Biochemist: What surface does the binder cover?

Structural biologist: A patch of loops, short helices and strands on a permuted papain-like amidase of the YaeF/Yiix C92 family. The structures and binding outcomes here are all computed, not measured.

Biochemist: The target sequence is: MKFVKSILVSALLFSMFLAYGPSSAEAAKVKGFDYKPGDVLITKSYSSYKLVGHAGIVLPDGKNVLFTSTSNNKKPYVWSISKWLDHYDTTKVVRHKSTAVAGKAAKNAYDNYWKTGAKYKNSTYKVSTDPTNRKYLYCSEIVWQAYYYGAGVDYQMKMWNQGTSRYIYVRPSIVKPYFYVDTELQKHNGFSTVKKINWN

The starting minibinder, our first reference, is: MEEERKIKEAEVKIEVDEDGEKKKFYYKKIGKKPRVQVDGSFDEDLGNFFLNNPYFDFLDFISYVFLQYGHDPDVKIKINMDVKYE

In silico complex, binder last:
Amino acid sequence: MKFVKSILVSALLFSMFLAYGPSSAEAAKVKGFDYKPGDVLITKSYSSYKLVGHAGIVLPDGKNVLFTSTSNNKKPYVWSISKWLDHYDTTKVVRHKSTAVAGKAAKNAYDNYWKTGAKYKNSTYKVSTDPTNRKYLYCSEIVWQAYYYGAGVDYQMKMWNQGTSRYIYVRPSIVKPYFYVDTELQKHNGFSTVKKINWN
Amino acid sequence: MEEERKIKEAEVKIEVDEDGEKKKFYYKKIGKKPRVQVDGSFDEDLGNFFLNNPYFDFLDFISYVFLQYGHDPDVKIKINMDVKYE
Repeated sequence: MKFVKSILVSALLFSMFLAYGPSSAEAAKVKGFDYKPGDVLITKSYSSYKLVGHAGIVLPDGKNVLFTSTSNNKKPYVWSISKWLDHYDTTKVVRHKSTAVAGKAAKNAYDNYWKTGAKYKNSTYKVSTDPTNRKYLYCSEIVWQAYYYGAGVDYQMKMWNQGTSRYIYVRPSIVKPYFYVDTELQKHNGFSTVKKINWN
Repeated sequence: MEEERKIKEAEVKIEVDEDGEKKKFYYKKIGKKPRVQVDGSFDEDLGNFFLNNPYFDFLDFISYVFLQYGHDPDVKIKINMDVKYE
């Protein structure tokens, strides 16, 4: 009877571990950093041309990044964050001050551009002058839209207003990736850089 | 302290080569009159964009081309530009 009780206790503990499945575990760090849903990844090691940079958004699992380019049949795709970091020499990680806002943006990114049956999973890569346009998408715009449609964050740029002779903040017509690493624009829009990797 | 120099005119010629298929982008602005061409033809969509957005200049034109094509490692981009300051 004592042996049966000891075996049952061990079996119960073992069953508890089996019931937890990997999907319920907290996401592990990637290369020593805790990436969070909605983190914006900006690189200047973009292929052949550092002038404009490249942008992606971390998905709800905290392990994968969604972006788009002309190199993947001109439609949205996902890399692991590890693959992004191996492929690009430089990265800045840009984070919204609210975890709830960032989580909504990540969910919007997944639901609209990646999950099975997502409405914009096949939108062709093309730069447009209206960042709300979802017929065509580009890298920094998909990040902008994830926050705009997911959480109502309208990431603004600084513009000179001729009529008032003052700088104002407005919605960009073309969302440049480097807007997300501009410290003044980050502060205005509720973001900050939380990690730099080889960024000089 | 250096004062910001104002641009009098700018001319930018960009050639994009996608696996031997070439596309030529042209921008010229003198004062407030932008002209944008693609393969020698006037481009009213991009030209009207620059006309209606006075803060966008030759740097934004270059940024448009690079944002559109520059992430493909097999694409080659050549830029020639002349900028005159006041």

Trial 1 mutates the binder's serine 63 to aspartate, tyrosine 64 to asparagine, valine 75 to isoleucine and isoleucine 77 to methionine. What happens?

Structural biologist: Predicted affinity falls, so the reference stays. In the binder's second helix, Asp63 gains a salt bridge to target Lys176, but Asn64 only grazes target Val127, where tyrosine packed. Losing the ring may outweigh the charge pair.

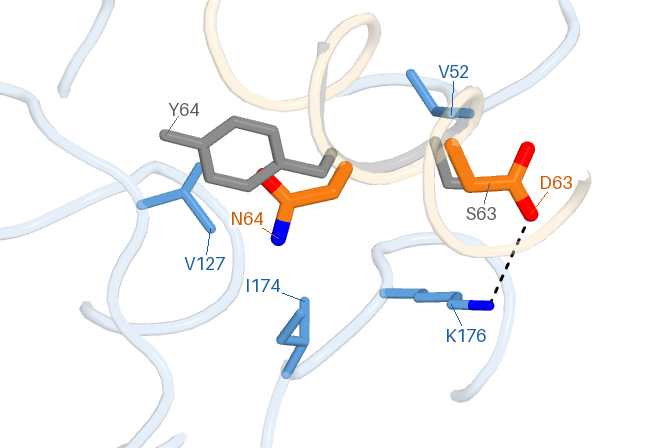
Serine 63 to aspartate and tyrosine 64 to asparagine near Val127 and Lys176, with old side chains gray, new ones orange and target residues blue. Here and below, any dashes link polar atoms that lie close in one sampled model; a bond that most other predictions lack is treated as absent in the text.

Biochemist: Trial 2 has glutamate 3 to aspartate, leucine 59 to serine, phenylalanine 66 to valine and histidine 71 to glycine.

Structural biologist: Predicted affinity rises, making this the reference. Val66 keeps the ring's contacts with target Leu51 and Val52, while Gly71, in a loop, gives up hydrogen bonds to target Tyr46 and Tyr125. Less bulk may let the second helix settle, since binder Tyr64 now reaches target Ile174.

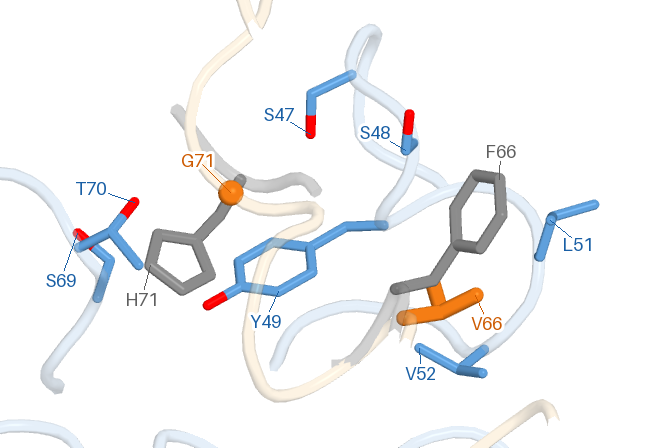
Histidine 71 to glycine and phenylalanine 66 to valine, near target Tyr49, Leu51, Val52 and Thr70.

Biochemist: Trial 3: valine 66 to isoleucine and valine 75 to alanine?

Structural biologist: The pair is predicted to be harmful and is dropped. Ile66 holds target Val52 but loses Leu51, and Ala75 loses a faint touch on target Ser48.

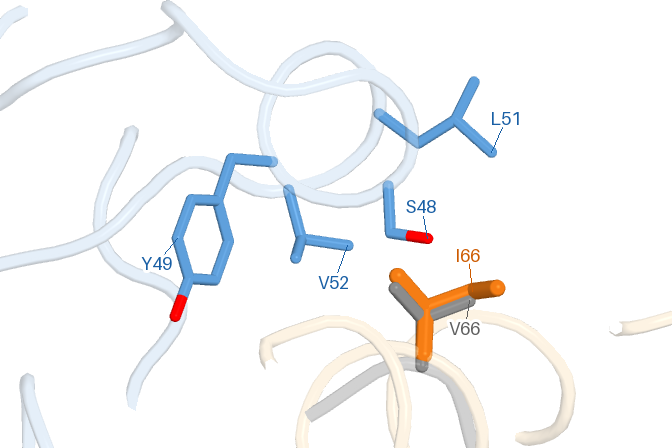
Valine 66 to isoleucine, beside target Leu51 and Val52.

Biochemist: Trial 4 changes leucine 46 to aspartate and aspartate 60 to serine.

Structural biologist: Predicted affinity increases, and both carry forward. Leu46, in the first helix, had no steady contact; aspartate packs against target Ser128 and Thr129 and hydrogen-bonds to the threonine's backbone and side chain. A carboxylate suits those donors, perhaps repaying the salt bridge to target Lys176 that Ser60 surrenders. Binder Asp43 also pairs with target Lys126.

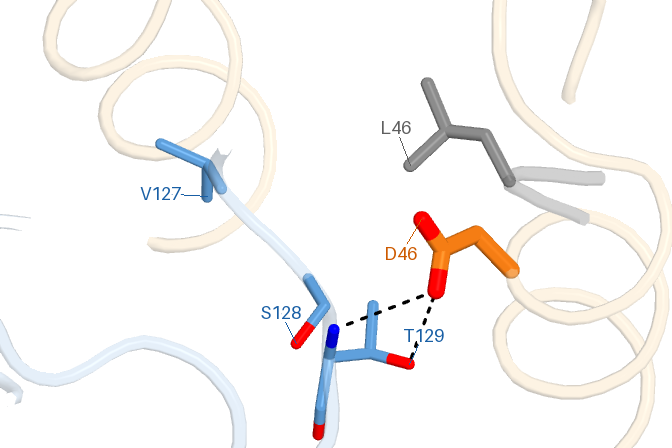
Leucine 46 to aspartate, beside target Ser128 and Thr129.

Biochemist: Trial 5 combines aspartate 3 to alanine, arginine 5 to lysine, aspartate 43 to glutamate and tyrosine 64 to isoleucine.

Structural biologist: Predicted affinity decreases, so none is kept. Tyr64 spanned target Val127, Thr129 and Ile174; isoleucine reaches only the last. Lys5 leaves target Trp160 and Glu43 lacks the salt bridge, so blame may be shared.

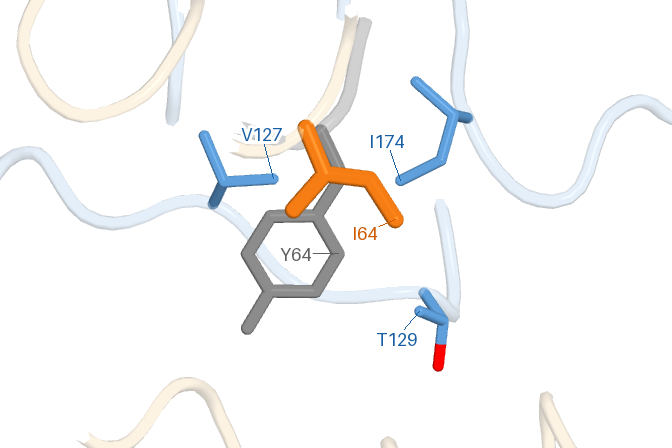
Tyrosine 64 to isoleucine, with target Val127, Thr129 and Ile174.

Biochemist: What about trial 6, with phenylalanine 42 to methionine, phenylalanine 49 to asparagine, phenylalanine 56 to leucine and valine 75 to isoleucine?

Structural biologist: The set is predicted to be helpful and becomes the reference. Asn49 adds a hydrogen bond to target Thr129, where phenylalanine only packed. Leu56 trades target Ile174 for Thr129 and Ser173, and binder Asn53 bonds to that serine. These hydroxyl groups seem to welcome polar partners. Met42 and Ile75 make no steady contact.

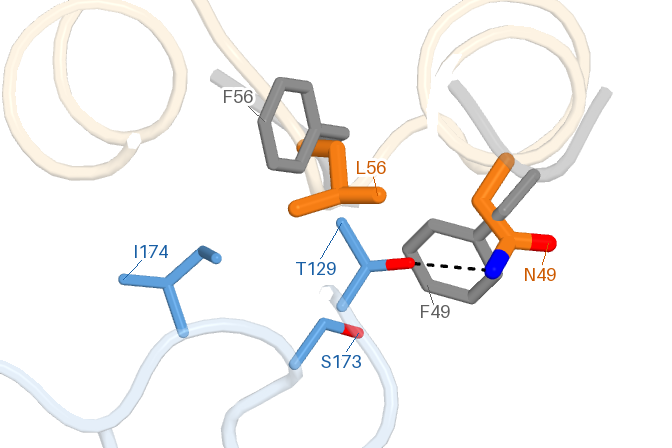
Phenylalanine 56 to leucine and phenylalanine 49 to asparagine, near target Thr129 and Ser173.

Biochemist: Trial 7 tries leucine 56 to isoleucine, leucine 67 to asparagine, glycine 71 to alanine and aspartate 72 to tyrosine.

Structural biologist: Predicted affinity falls sharply, and the reference holds. Leu67, on the second helix, nestled among target Val52, Tyr138 and Pro177; asparagine packs only against the valine. A polar amide probably suits this hydrophobic site poorly. Ile56 keeps the same partners, while Ala71 and Tyr72 meet target Thr70.

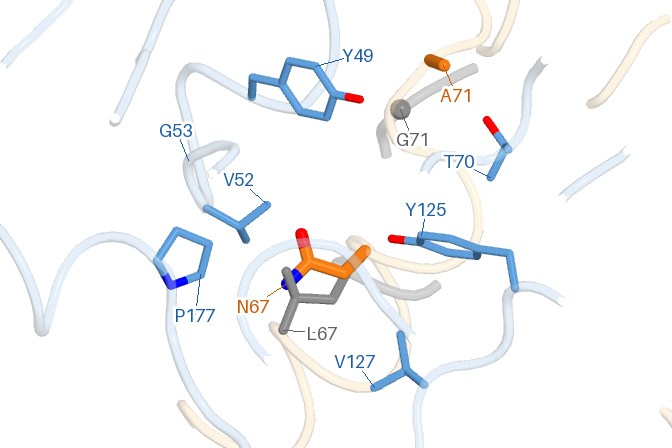
Leucine 67 to asparagine and glycine 71 to alanine, with target Val52, Thr70 and Pro177.

Biochemist: In trial 8, it's phenylalanine 50 to asparagine, tyrosine 55 to isoleucine, glutamine 68 to tryptophan and glycine 71 to methionine.

Structural biologist: A large decrease in predicted affinity rules these out. Ile55 abandons the tyrosine's partners, target Met159, Asn161, Ile168 and Val170. Asn50 leaves target Thr129, Trp68 loses glutamine's hydrogen bond to the target Val127 backbone, and binder Asp46 loses its bonds. Met71's extra packing apparently cannot compensate.

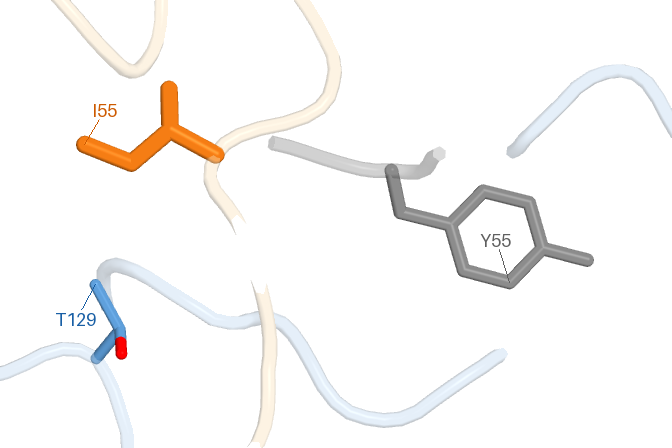
Tyrosine 55 to isoleucine near target Thr129, with the old binder laid onto the new pose.

Biochemist: Trial 9: tyrosine 64 to valine and glycine 70 to valine?

Structural biologist: They are predicted to be very harmful and are discarded. Gly70, just past the second helix, made backbone hydrogen bonds to target Ser47 and Tyr49. Val70 meets target His54 and Thr70 instead, and the binder shifts, suggesting little room for a side chain. Val64 also loses target Ser128 and Thr129.

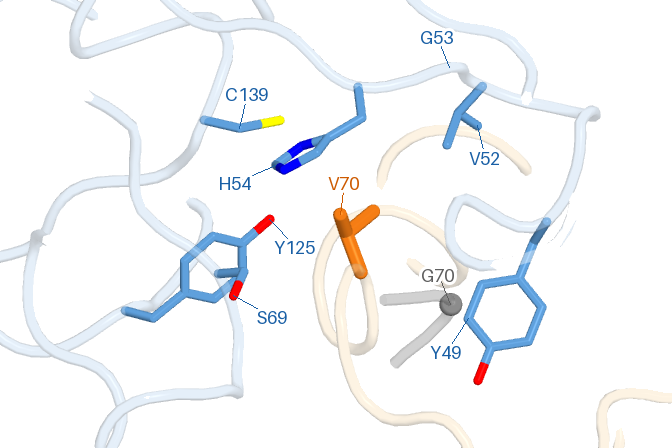
Glycine 70 to valine near target Tyr49 and His54, with the old binder laid onto the new pose.

Biochemist: Trial 10 brings arginine 5 to tryptophan, phenylalanine 50 to glutamine, glutamine 68 to methionine and glycine 70 to glutamine.

Structural biologist: Predicted affinity falls steeply, leaving the reference unchanged. Gln70 contacts target Gly53 and His54, and again the binder moves, pulling its Asp46 off target Thr129. That fits a need for glycine, although Met68 also forfeits the hydrogen bond to target Val127.

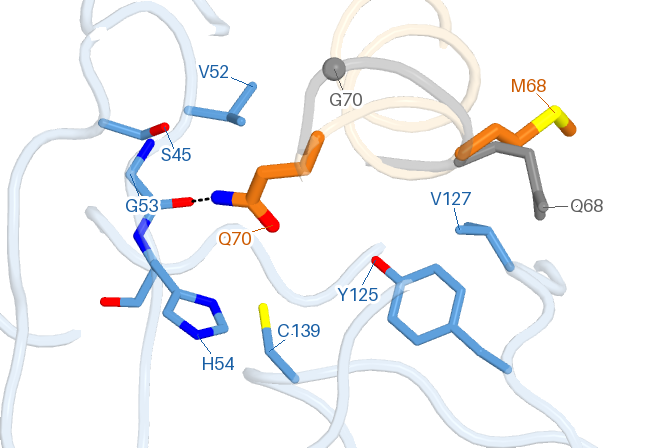
Glycine 70 to glutamine and glutamine 68 to methionine, near target Gly53, His54 and Val127.

Biochemist: And trial 11, aspartate 46 to serine with serine 63 to methionine?

Structural biologist: Predicted affinity decreases; neither stays. Met63 adds packing against target Val52, but Ser46 merely brushes target Ser128 and Thr129. Serine probably lacks the reach and charge to reproduce aspartate's hydrogen bonds.

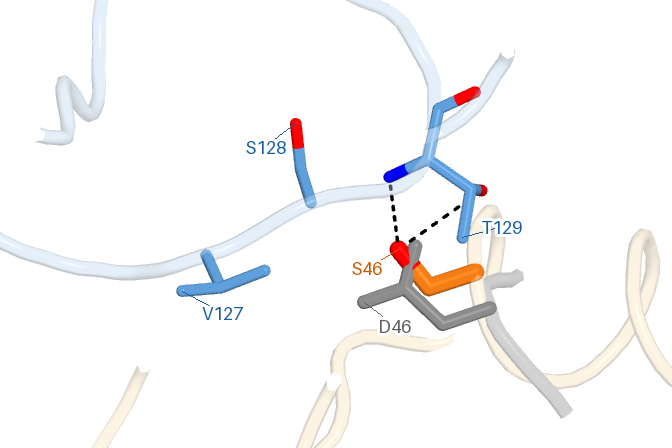
Aspartate 46 to serine, beside target Ser128 and Thr129.

Biochemist: Trial 12 takes aspartate 43 to tyrosine, serine 59 to alanine, serine 63 to glutamine and leucine 67 to methionine.

Structural biologist: This is predicted to be severely harmful, so we keep the reference. No reliable binding arrangement emerges, leaving the new contacts unknown. The replaced residues engaged target Lys126, Lys176 and the hydrophobic site around Pro177.

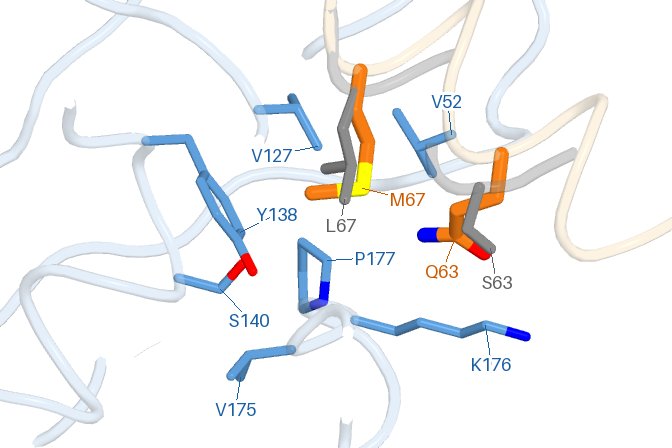
Leucine 67 to methionine and serine 63 to glutamine, with target Val52, Tyr138, Lys176 and Pro177.

Biochemist: Trial 13 uses aspartate 45 to serine, aspartate 46 to glutamine, serine 59 to aspartate and tyrosine 64 to valine.

Structural biologist: Predicted affinity falls a long way, and the set is dropped. Asp59 forms a salt bridge with target Lys176, but Gln46 and Val64 both let go of target Ser128 and Thr129, plausibly the greater loss.

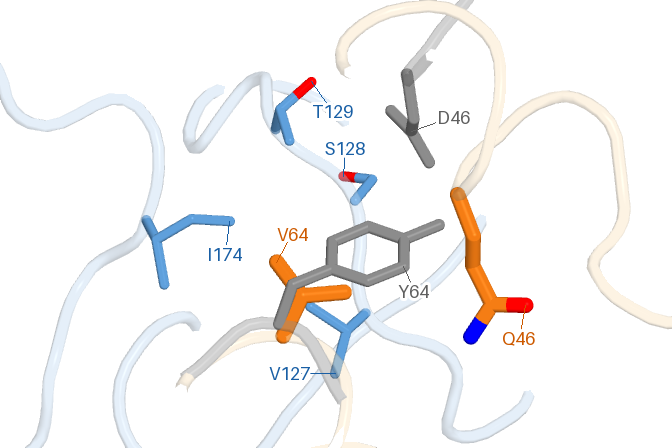
Tyrosine 64 to valine and aspartate 46 to glutamine, along target Val127, Ser128 and Thr129.

Biochemist: Trial 14 has glutamate 4 to isoleucine, arginine 5 to glutamate, asparagine 49 to tyrosine and tyrosine 55 to phenylalanine.

Structural biologist: Predicted affinity decreases, so the reference stands. Phe55 lacks a hydroxyl to bond with target Asn161 and moves to Gln162. Tyr49 swaps a hydrogen bond with target Thr129 for one with Ser173, possibly displacing binder Asn53 and Leu56, which both lose that serine.

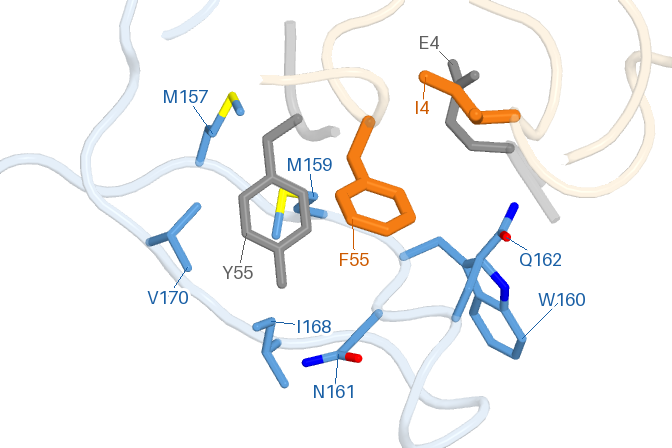
Tyrosine 55 to phenylalanine and glutamate 4 to isoleucine, near target Trp160, Asn161 and Gln162.

Biochemist: Trial 15: aspartate 46 to glutamine, phenylalanine 50 to threonine, asparagine 53 to threonine and serine 63 to tryptophan?

Structural biologist: Predicted affinity falls heavily, and none survives. Trp63 spreads over target Val52, Lys176, Pro177 and Tyr178, but the binder shifts, perhaps wedged by the ring. Gln46 and Thr50 lose target Thr129, and Thr53 loses target Ser173.

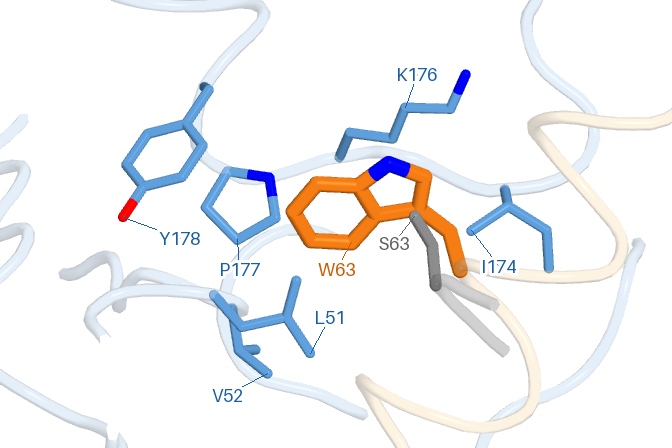
Serine 63 to tryptophan, among target Val52, Lys176, Pro177 and Tyr178.

Biochemist: Trial 16 changes lysine 6 to leucine, tyrosine 55 to asparagine, serine 63 to alanine and tyrosine 85 to leucine.

Structural biologist: These are predicted to be harmless, but with no clear gain the reference remains. Ala63 packs against target Lys176 as serine did. Asn55 retains only target Met159, so the tyrosine's wider contacts may be dispensable, which cautions against blaming earlier losses on that position.

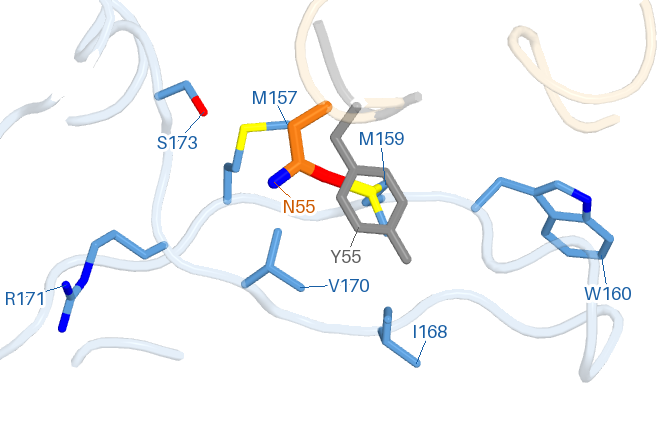
Tyrosine 55 to asparagine, near target Met159, Ile168 and Val170.

Biochemist: Trial 17 combines glycine 31 to tyrosine, aspartate 43 to glutamate, glycine 47 to lysine and serine 63 to alanine.

Structural biologist: Predicted affinity rises, giving a new reference. Glu43 here keeps the salt bridge to target Lys126 and adds packing, and Ala63 still rests on target Lys176. Tyr31 and Lys47 make no steady contact. Replacing glycine 47 might stabilize the first helix, but the contacts explain little.

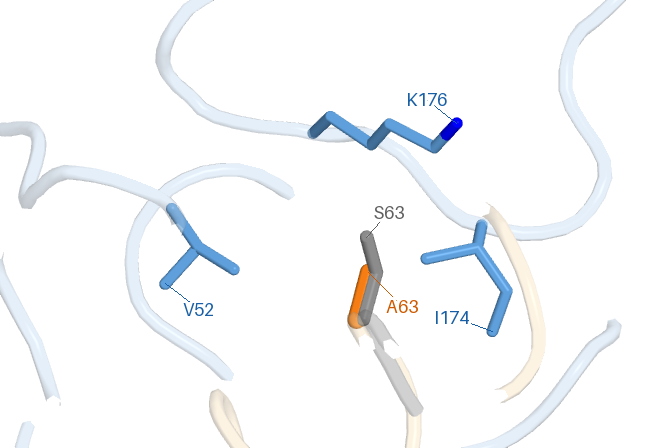
Serine 63 to alanine, near target Val52, Ile174 and Lys176.

Biochemist: Which design is best overall?

Structural biologist: That one, carrying the mutations of trials 2, 4, 6 and 17. Its modelled interface is confident, and its predicted affinity far exceeds the starting design's: MEDERKIKEAEVKIEVDEDGEKKKFYYKKIYKKPRVQVDGSMEEDDKNNFLNNPYLDFSSFIAYVVLQYGGDPDIKIKINMDVKYE

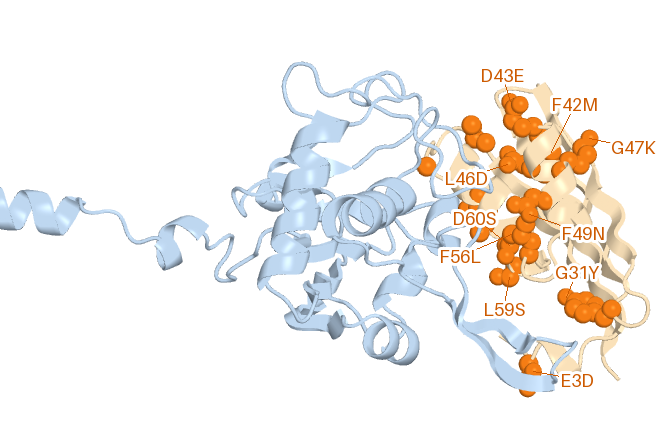
The final complex, target pale blue and binder pale orange, with side chains that differ from the start as orange spheres.

Biochemist: So what does this target want?

Structural biologist: Mutations came in groups, so individual roles are inferred. Around target Thr129, the predictions favor hydrogen-bonding Asp46 and Asn49, with Phe50 and Leu56 packing alongside. They favor an acid at binder position 43 for target Lys126, Asn53 for target Ser173, and Gln68 for the target Val127 backbone.

On the second helix, they favor broad, aromatic Tyr64 across target Val127 and Ile174, compact Val66 against target Leu51 and Val52, and hydrophobic Leu67 beside target Tyr138 and Pro177. Binder position 63 does best small, and positions 70 and 71 as glycine. They disfavor shrinking Tyr64, replacing Asp46, making position 67 polar, or adding bulk at 63 and 70, even when it brings new contacts.